# Reading a nanobody interface with an Hpt domain protein

The target, an Hpt domain-containing protein from Lachnospiraceae: MGVFIDKLEAYGADTEVGLARFAGDEGLYERCFYMLIDDENFATLQEAVAAKKYDEAFSAAHALKGVVGNLELAPLYQAVSVAVESLRASKLDNIEAEVAKVAEEYEKIKAL

The starting nanobody: EVQLVESGGGLVQAGGSLRLSCVASGITPNRYVAAWYRQPPGNERDWVATILNRLIEYADSVKGRFTVSRDNAKNTLYLQMNSLEPEDTATYYCWDNDPRIWGQGTLVTVSS

A model of the two together, with the target as the first chain:
Amino acid sequence: MGVFIDKLEAYGADTEVGLARFAGDEGLYERCFYMLIDDENFATLQEAVAAKKYDEAFSAAHALKGVVGNLELAPLYQAVSVAVESLRASKLDNIEAEVAKVAEEYEKIKAL
Amino acid sequence: EVQLVESGGGLVQAGGSLRLSCVASGITPNRYVAAWYRQPPGNERDWVATILNRLIEYADSVKGRFTVSRDNAKNTLYLQMNSLEPEDTATYYCWDNDPRIWGQGTLVTVSS
């Protein structure tokens, strides 16, 4: 088990399921993790919420949720899922706080 | 159930081009991580390229010659292969991270 997998486990990822999702290819799993770090959807989500462009915010959050779920990054997945469901339901009272929680989790994975 | 069907393989001379297609049926439109692999005759399956949302990464051996694109309306992933070399001879597979399925493959043979 490599250093990358150990870091993800410490974050709270379910790496056994994650490796299985990537056909047991740890190299691909790690590659996709770093591709997520460069993914534009989190920045798009923040910008769209700030501009009150909630259709765009939903599209970005939903795309981010899909990738984060594929990587089994459970804490970030939970935070993004909350924002996605609020946007889907047009329940926007707490959307800024929910996106702030996503930001917090995103910074944690960037620091690994 | 999701199924992946590759097509577009065939016999081509060195220097030639082919475009492979991977059509996904039974789709959720929000699956954003997919890959191309290839298996040369008598060898293990090798990674070729990954698409994660709008980000694409390539194996060094194909970078600059192969291009991945996606048509979400058709649930189709493409692999444009240019400047083909005999070493590109392989069965090409598409793979989807969720639900972790492979297609049946399409054979590409590059002759000298």
């Amino acid at each position: 088990m490599g250093v990358f997998i150990d870091k993800l486990e410490a974050y709270g990822a379910d790496t056994e399921v994650g490796l299985a999702r990537f056909a047991g290819d740890e190299g691909l799993y790690e590659r996709c993790f770093y591709m997520l770090i460069d993914d534009e959807n989190f920045a798009t989500l923040q910008e769209a919420v700030a501009a009150k462009k909630y259709d765009e915010a939903f599209s970005a959050a939903h795309a981010l949720k899909g990738v984060v779920g594929n990587l089994e990054l459970a804490p970030l997945y939970q935070a993004v899922s909350v924002a996605v469901e609020s946007l889907r339901a047009s329940k926007l009272d707490n959307i800024e706080a929910e996106v702030a929680k996503v930001a917090e989790e995103y910074e944690k994975i960037k620091a690994l | 159930e999701v199924q992946l069907v590759e097509s577009g393989g065939g016999l081509v001379q060195a220097g030639g081009s082919l475009r492979l297609s991977c059509v996904a049926s039974g789709i959720t439109p929000n699956r954003y991580v997919a890959a191309w692999y290839r298996q040369p005759p008598g060898n293990e399956r090798d990674w070729v390229a990954t698409i994660l949302n709008r980000l694409i990464e390539y194996a060094d051996s194909v970078k600059g010659r192969f291009t991945v694109s996606r048509d979400n309306a058709k649930n189709t992933l493409y692999l444009q292969m240019n400047s083909l070399e005999p070493e590109d001879t392989a069965t090409y597979y598409c793979w989807d991270n969720d639900p972790r399925i492979w297609g049946q493959g399409t054979l590409v043979t590059v002759s000298s």

The site is mostly helical. It includes the target's nonpolar Phe22, Leu28, Cys32, Met35, Ala63 and Val67, basic Arg21 and Arg31, acidic Asp25, Asp38, Asp39 and Glu40, and polar Asn70. Numbering runs sequentially along each chain, without an antibody scheme.

Every structure and every verdict on binding here is a computed prediction, not a measurement. Each trial alters the best design so far, and all substitutions are in the binder.

## N30P + L52Y + N53P

In CDR2, Leu52 rests against target Cys32, Met35 and Val67, while Asn53 hydrogen-bonds to target Asp39 and touches Val67. CDR1's Asn30 makes no lasting contact. How do these substitutions affect the predicted favourability of binding?

It falls sharply, and the starting design stays. The variant cannot be placed reliably. Tyrosine may crowd the nonpolar patch, or the prolines may distort the loops.

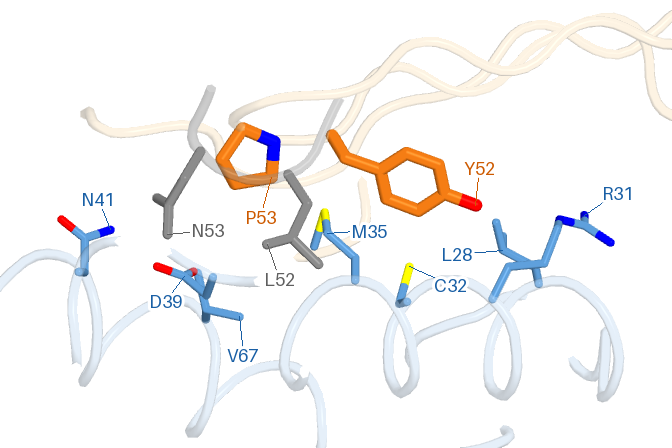
L52Y and N53P near target Cys32, Met35, Asp39 and Val67, with old side chains gray, new ones orange and target residues blue. In every panel, a dashed line is a polar contact in that particular model; the discussion ignores those that don't recur across predictions.

## T50S + L52I

Binder Thr50 lies against target Leu28 and Met35, beside Leu52's patch. Is this pair a predicted upgrade or downgrade?

A large downgrade, so it is dropped. No dependable pose emerges. Losing a methyl group and moving a branch point are small changes, which suggests that at least one position needs a close fit.

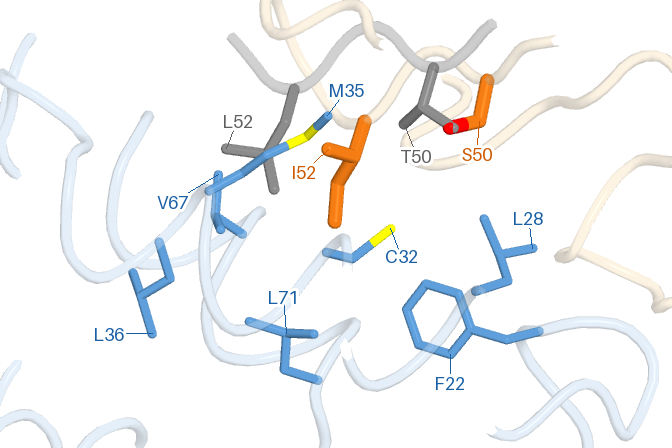
L52I and T50S near target Leu28, Cys32, Met35 and Val67.

## T50Y + R100K

Thr50 touches target Leu28 and Met35, and CDR3's Arg100 leans on target Arg21. Do these substitutions weaken predicted binding?

Yes, greatly, and they are discarded. The pose is again uncertain. Lysine preserves the charge, so the bulky ring at 50 is the likelier, though unproven, cause.

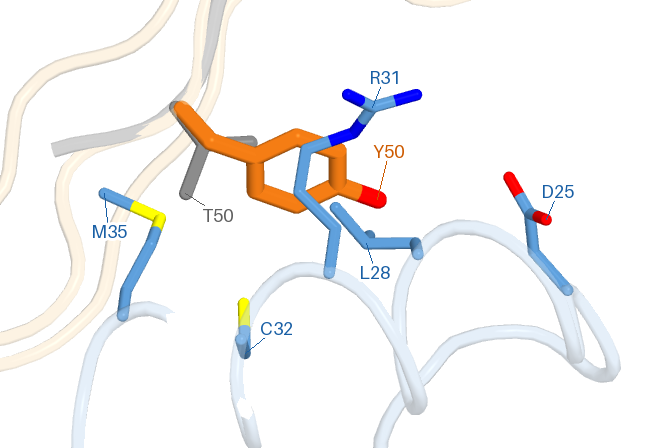
T50Y, overlaid on the earlier design's pose, near target Leu28, Arg31 and Met35.

## V33I

CDR1's Val33 touches target Asn70. What happens to the computed favourability of binding with isoleucine here?

It rises, making this the best design so far. Ile33 keeps that contact and also reaches target Phe22. Its extra carbon probably fills space beside the aromatic ring while preserving valine's branching near the backbone.

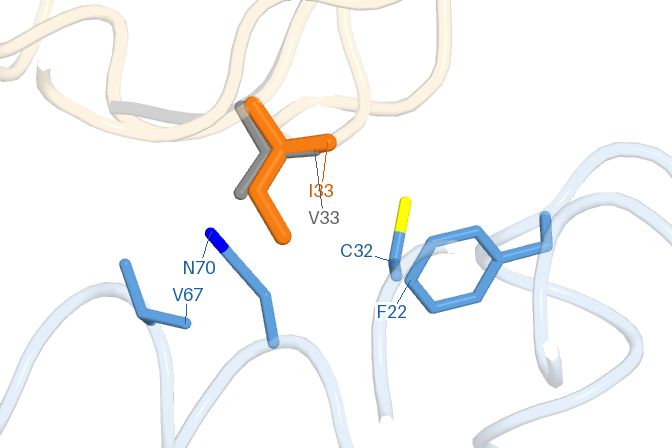
V33I near target Phe22 and Asn70.

## Y32L + L52D + D98E

Binder Tyr32 now hydrogen-bonds to target His62 and touches Gly66. Leu52 occupies its nonpolar patch, and CDR3's Asp98 grazes target Arg21 and Asn70. Is the variant a modelled upgrade or downgrade?

A steep downgrade, and it is set aside. No trustworthy pose is found. Burying a carboxylate among nonpolar residues at 52 would be costly, and losing tyrosine's hydrogen bond may add to that.

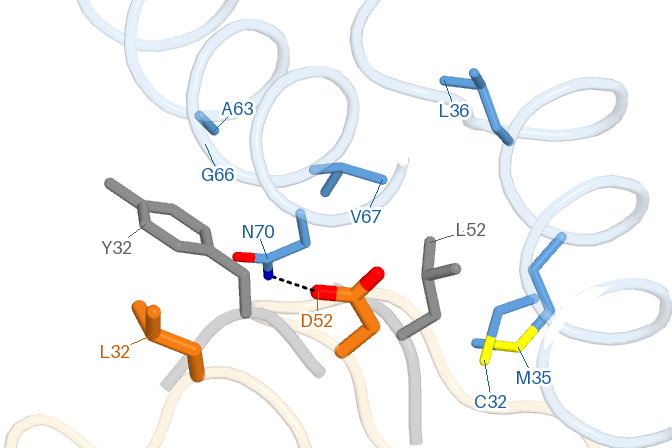
L52D and Y32L near target Cys32, Met35, Gly66 and Val67.

## N53D

Binder Asn53 hydrogen-bonds to target Asp39. Is aspartate here expected to make a weaker binder?

Yes, so asparagine stays. Asp53 finds a hydrogen bond to target Asn41, and binder Tyr32 gains contact with Val67, but the new negative charge sits close to Asp39. Repulsion probably outweighs those gains.

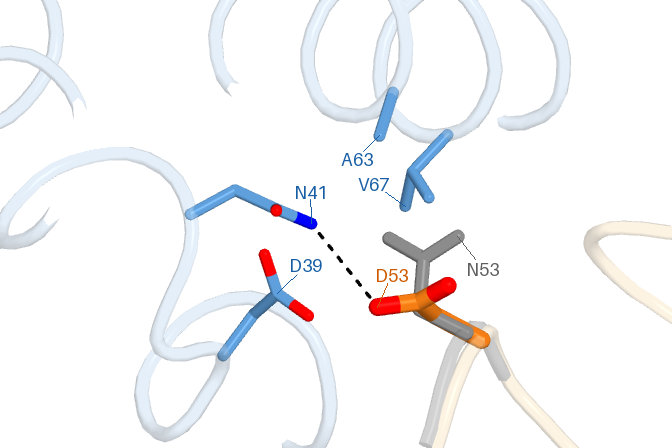
N53D near target Asp39 and Asn41.

## L55Q + I56T

In CDR2, Leu55 touches target Met35, Asp38 and Asp39, while Ile56 only brushes Met35. How does the predicted favourability of binding respond?

It goes up, and both substitutions are kept. Gln55 still touches Met35 and Asp38 and adds a hydrogen bond to Met35's backbone, while Thr56 remains peripheral. An amide plausibly suits this acidic edge better than leucine, though neither change is tested alone.

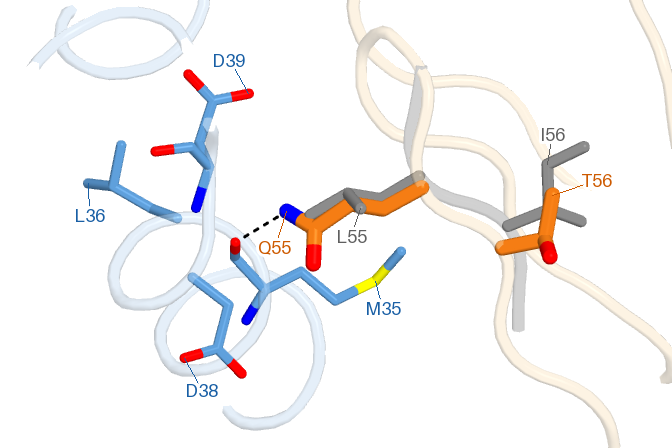
L55Q and I56T near target Met35, Asp38 and Asp39.

## Y32S + I51E + N97S + D98L

Binder Tyr32 hydrogen-bonds to target His62 and covers Ala63, Gly66 and Val67. CDR3's Asn97 bonds to target Arg21's backbone and touches Asn70. Asp98 skims both, and Ile51 has no regular partner. Do predictions make this an upgrade or a downgrade?

A downgrade, which is not kept. Ser32 retains only Gly66 and Val67, and Ser97 trades the backbone bond for one to Asn70. Glu51 and Leu98 offer little contact, and binder Arg54 loses its salt bridge to target Glu40. The cost may be spread across these losses.

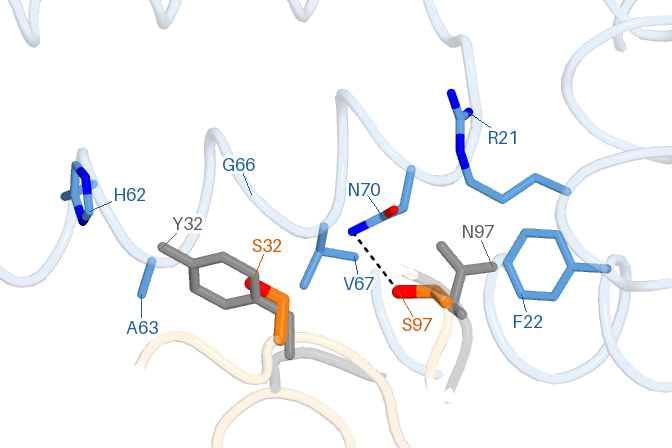
Y32S and N97S near target Arg21, His62, Gly66 and Asn70.

## I33L + L52R + T56R

Binder Ile33 touches target Phe22 and Asn70, Leu52 sits against Cys32, Met35 and Val67, and Thr56 grazes Met35. Does this combination weaken modelled binding?

Yes, severely, so it is dropped. The binder's position is unresolved. A long, charged arginine seems poorly suited to the patch at 52, but the other substitutions may contribute.

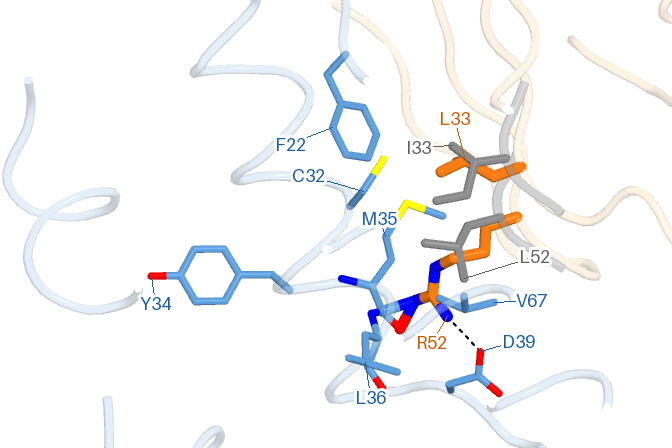
L52R and I33L near target Phe22, Cys32, Met35 and Val67.

## L52Y + N97F + R100Y

Leu52 holds its usual patch, Asn97 bonds to target Arg21's backbone and touches Asn70, and Arg100 lies along Arg21. How do three aromatic replacements affect the computed favourability of binding?

It drops steeply, and none is retained. Tyr52 hydrogen-bonds to target Asp39 but leaves Cys32, Phe97 touches Arg21, Phe22 and Asn70 without the backbone bond, and Tyr100 bonds to Arg21. Binder Tyr32, Ile33 and Trp47 each lose an interaction, suggesting that the rings push the interface out of register.

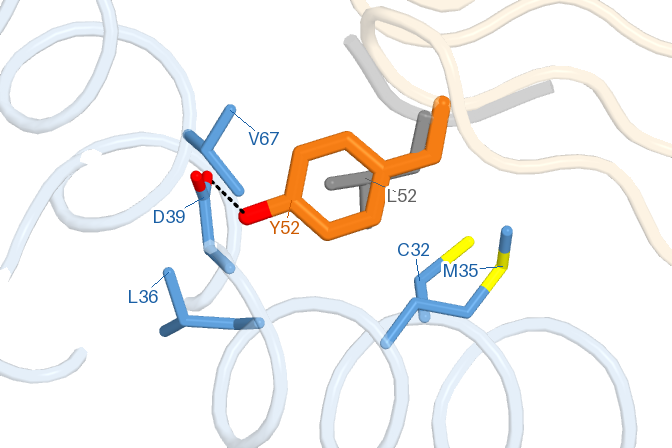
L52Y near target Cys32, Met35, Asp39 and Val67.

## N97D + R100N

Binder Asn97 and Arg100 both engage target Arg21, the former through a backbone hydrogen bond. Is replacing them an expected upgrade or downgrade?

A downgrade, so both stay as they are. Asp97 bonds to target Asn70 instead, and Asn100 bonds to Ala20's backbone. Binder Trp95 gains target Ala23, while Ile33 loses Asn70. Aspartate lacks asparagine's side-chain hydrogen-bond donor, which may matter here.

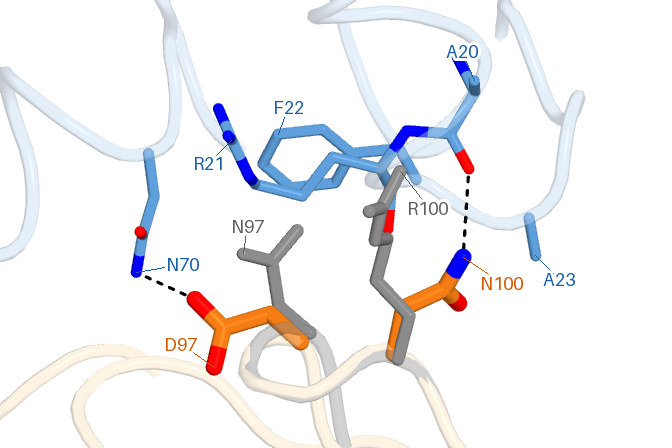
N97D and R100N near target Ala20, Arg21 and Asn70.

## E57D + R100V

CDR2's Glu57 touches target Arg31 and Met35, with no salt bridge in the current model. Arg100 rests on target Arg21. Is this variant predicted to bind more weakly?

No, more strongly, and it becomes the best design so far. Asp57 forms a salt bridge with Arg31, and Val100 still touches Arg21, although binder Ile33 loses target Asn70. The shorter acid may be better placed, and valine removes a positive charge beside another.

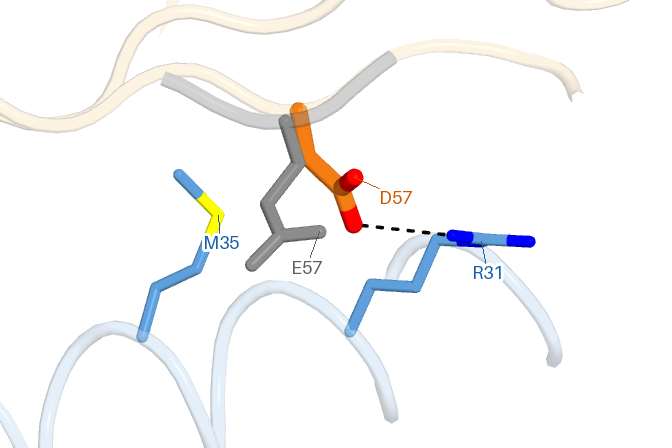
E57D near target Arg31 and Met35.

## D57N + V100Y

Binder Asp57 pairs with target Arg31, and Val100 touches target Arg21. What do these substitutions do to the modelled favourability of binding?

They lower it greatly and are discarded. Asn57 stays against Arg31 and Met35 but cannot form a salt bridge, and Tyr100 hardly reaches Arg21. Both losses plausibly count, despite binder Ile33 regaining target Asn70.

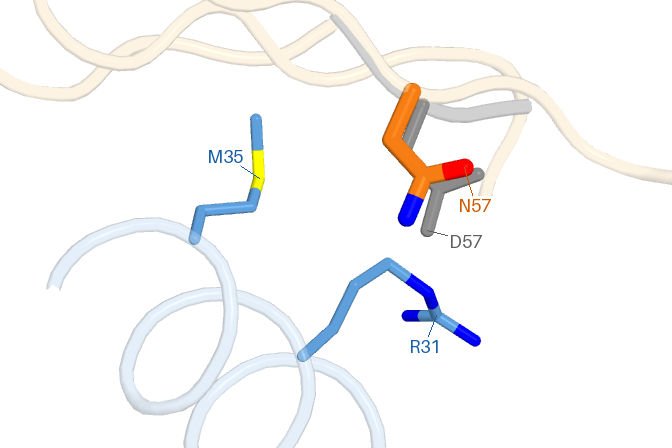
D57N near target Arg31 and Met35.

## W95Q + N97E

CDR3's Trp95 covers target Phe22 and Leu28, while Asn97 hydrogen-bonds to Arg21's backbone and to Asn70. Is this a computed upgrade or downgrade?

A large downgrade, and it goes no further. Gln95 bonds to Arg21's backbone but abandons the nonpolar pair, and Glu97 keeps only Asn70. One polar bond probably cannot replace tryptophan's broad face.

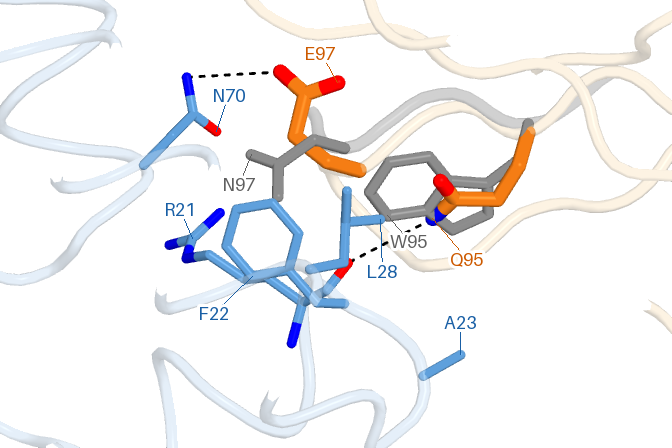
N97E and W95Q near target Arg21, Phe22, Leu28 and Asn70.

## I33V + L52Q + D57N

Binder Ile33 now touches target Phe22 and Cys32, Leu52 meets Cys32, Met35 and Val67, and Asp57 pairs with target Arg31. Does predicted binding weaken?

Yes, by a wide margin, so the variant is dropped. Gln52 keeps leucine's neighbours and bonds to Cys32's backbone, but Val33 makes only glancing contacts. The salt bridges from binder positions 54 and 57 both vanish. Looser packing and lost charge pairs likely outweigh the new hydrogen bonding.

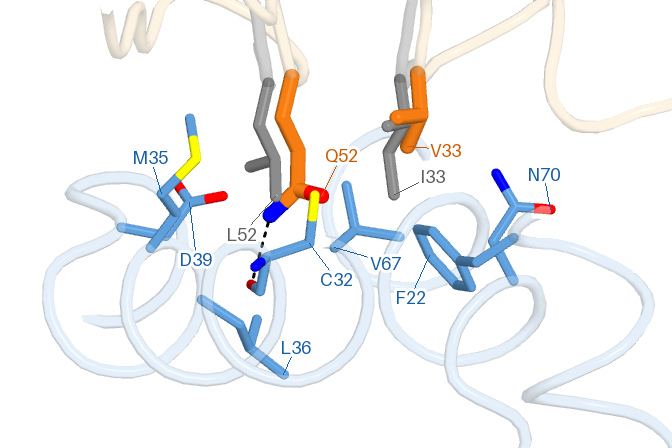
L52Q and I33V near target Phe22, Cys32, Met35 and Val67.

## R31K + N53L + D98E

The binder's own Arg31, in CDR1, has no consistent partner. Asn53 hydrogen-bonds to target Asp39, and Asp98 brushes target Arg21 and Asn70. How is the expected favourability of binding affected?

It increases, and all three carry forward. Leu53 exchanges the hydrogen bond for nonpolar contact with target Ala63 and Val67. The longer Glu98 forms a salt bridge with Arg21 and a hydrogen bond to Asn70, while Lys31 stays unengaged. Either new set of contacts could explain the gain.

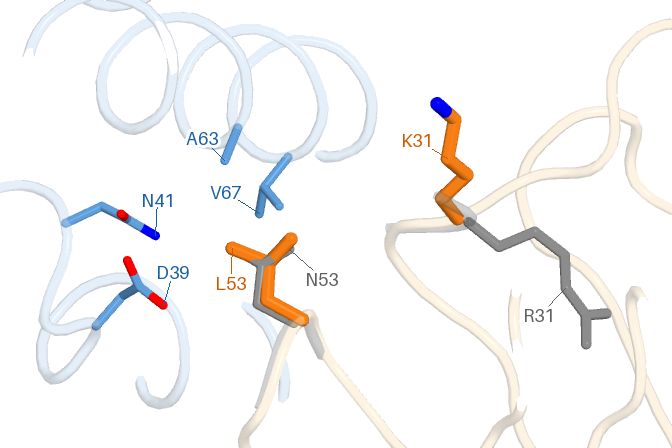
N53L and R31K, with target Asp39, Ala63 and Val67.

## A34M + R54K + P99N + V100E

Binder Ala34 and Pro99 make no persistent target contact. Arg54 pairs with target Glu40, and Val100 touches target Arg21. Is the variant a predicted upgrade or downgrade?

An upgrade, giving a new best design so far. Glu100 adds a salt bridge to Arg21, Lys54 preserves the one to Glu40, and Met34 and Asn99 remain off the interface. The backbone of binder Glu98 now bonds to Arg21, while Asn97 loses its bond there and gains target Phe22. The new charge pair is a plausible cause, though it is not isolated.

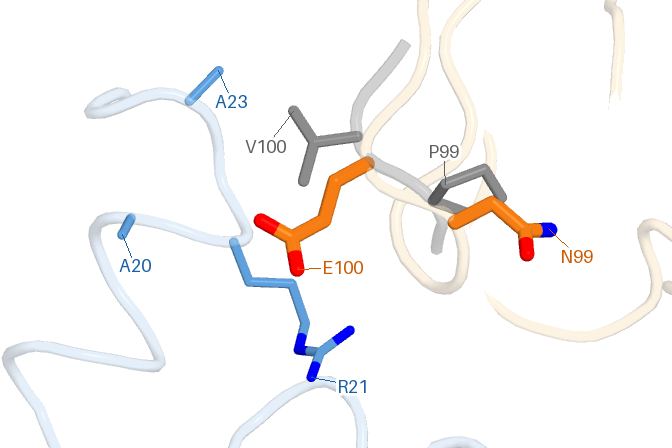
V100E and P99N near target Ala20, Arg21 and Ala23.

## L53E + N97D

Binder Leu53 rests on target Ala63 and Val67. Asn97 touches target Arg21, Phe22 and Asn70, hydrogen-bonding to the last. Do two acids here weaken computed binding?

Yes, substantially, and neither is kept. Glu53 bonds to target Asn41 but leaves Ala63 and approaches Asp39, probably meeting the same repulsion as Asp53. Asp97 keeps its neighbours but loses the hydrogen bond.

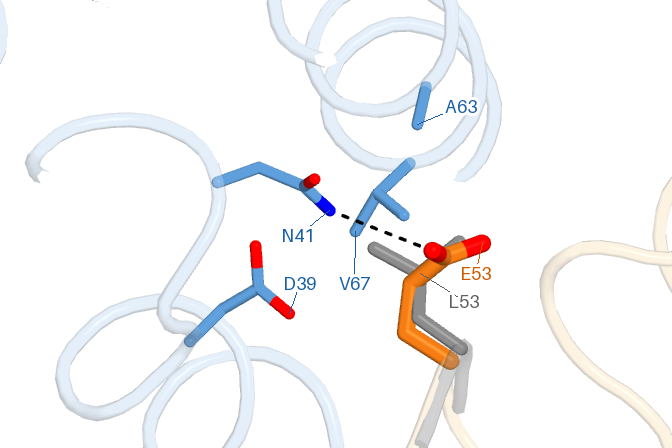
L53E near target Asp39, Asn41, Ala63 and Val67.

## T56Y + W95I + N97Y

Binder Thr56 skims target Met35, Trp95 covers Phe22 and Leu28, and Asn97 bonds to Asn70. Which way does the predicted favourability of binding move?

Far down, so the best design so far stands. Ile95 loses touch with the target, and Tyr56 remains marginal. Tyr97 takes over Phe22 and Leu28 but gives up Arg21 and Asn70. A ring supplied from another position apparently cannot replace both original residues.

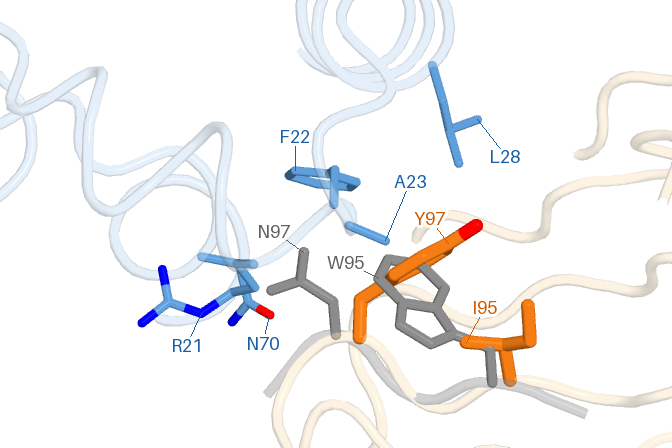
N97Y and W95I near target Arg21, Phe22, Leu28 and Asn70.

## The resulting design

The best design overall has a confidently modelled interface and is predicted to bind far better than the start. It carries R31K + V33I + A34M + N53L + R54K + L55Q + I56T + E57D + D98E + P99N + R100E.

Its sequence: EVQLVESGGGLVQAGGSLRLSCVASGITPNKYIMAWYRQPPGNERDWVATILLKQTDYADSVKGRFTVSRDNAKNTLYLQMNSLEPEDTATYYCWDNENEIWGQGTLVTVSS

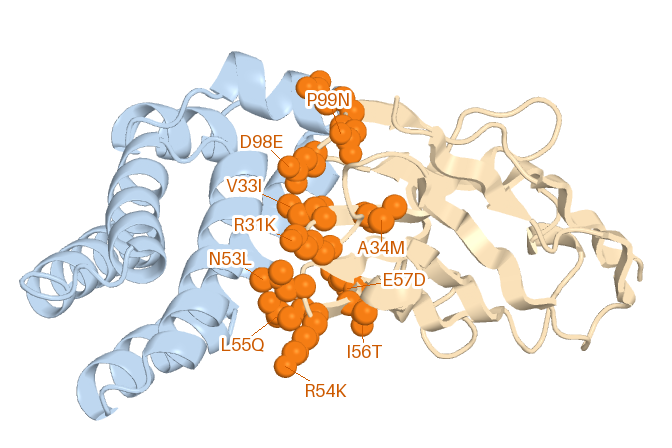
The final complex, with the target pale blue, the binder pale orange and side chains that differ from the start as orange spheres.

## What this target wants

The predictions favour a closely fitted nonpolar centre: binder Leu52 against target Cys32, Met35 and Val67, Trp95 over Phe22 and Leu28, Ile33 beside Phe22, and Leu53 on Ala63 and Val67. Binder Tyr32 covers target Gly66 and Val67, while Thr50 and the framework's Tyr37 and Trp47 gather around Leu28.

Around that centre, they favour complementary charges, with binder Asp57 facing target Arg31, Glu98 and Glu100 near Arg21, and a basic residue at 54 facing Glu40. Neutral amides suit binder positions 55 and 97, bonding to the target's Met35 backbone and Asn70 respectively.

They disfavour acids at 53, near target Asp39, and loss of the charge at 57. Every variant replacing binder Tyr32, Thr50, Leu52, Trp95 or Asn97 is also predicted to bind less well. Only V33I and N53D are tested alone, so the other preferences are inferences from combined substitutions.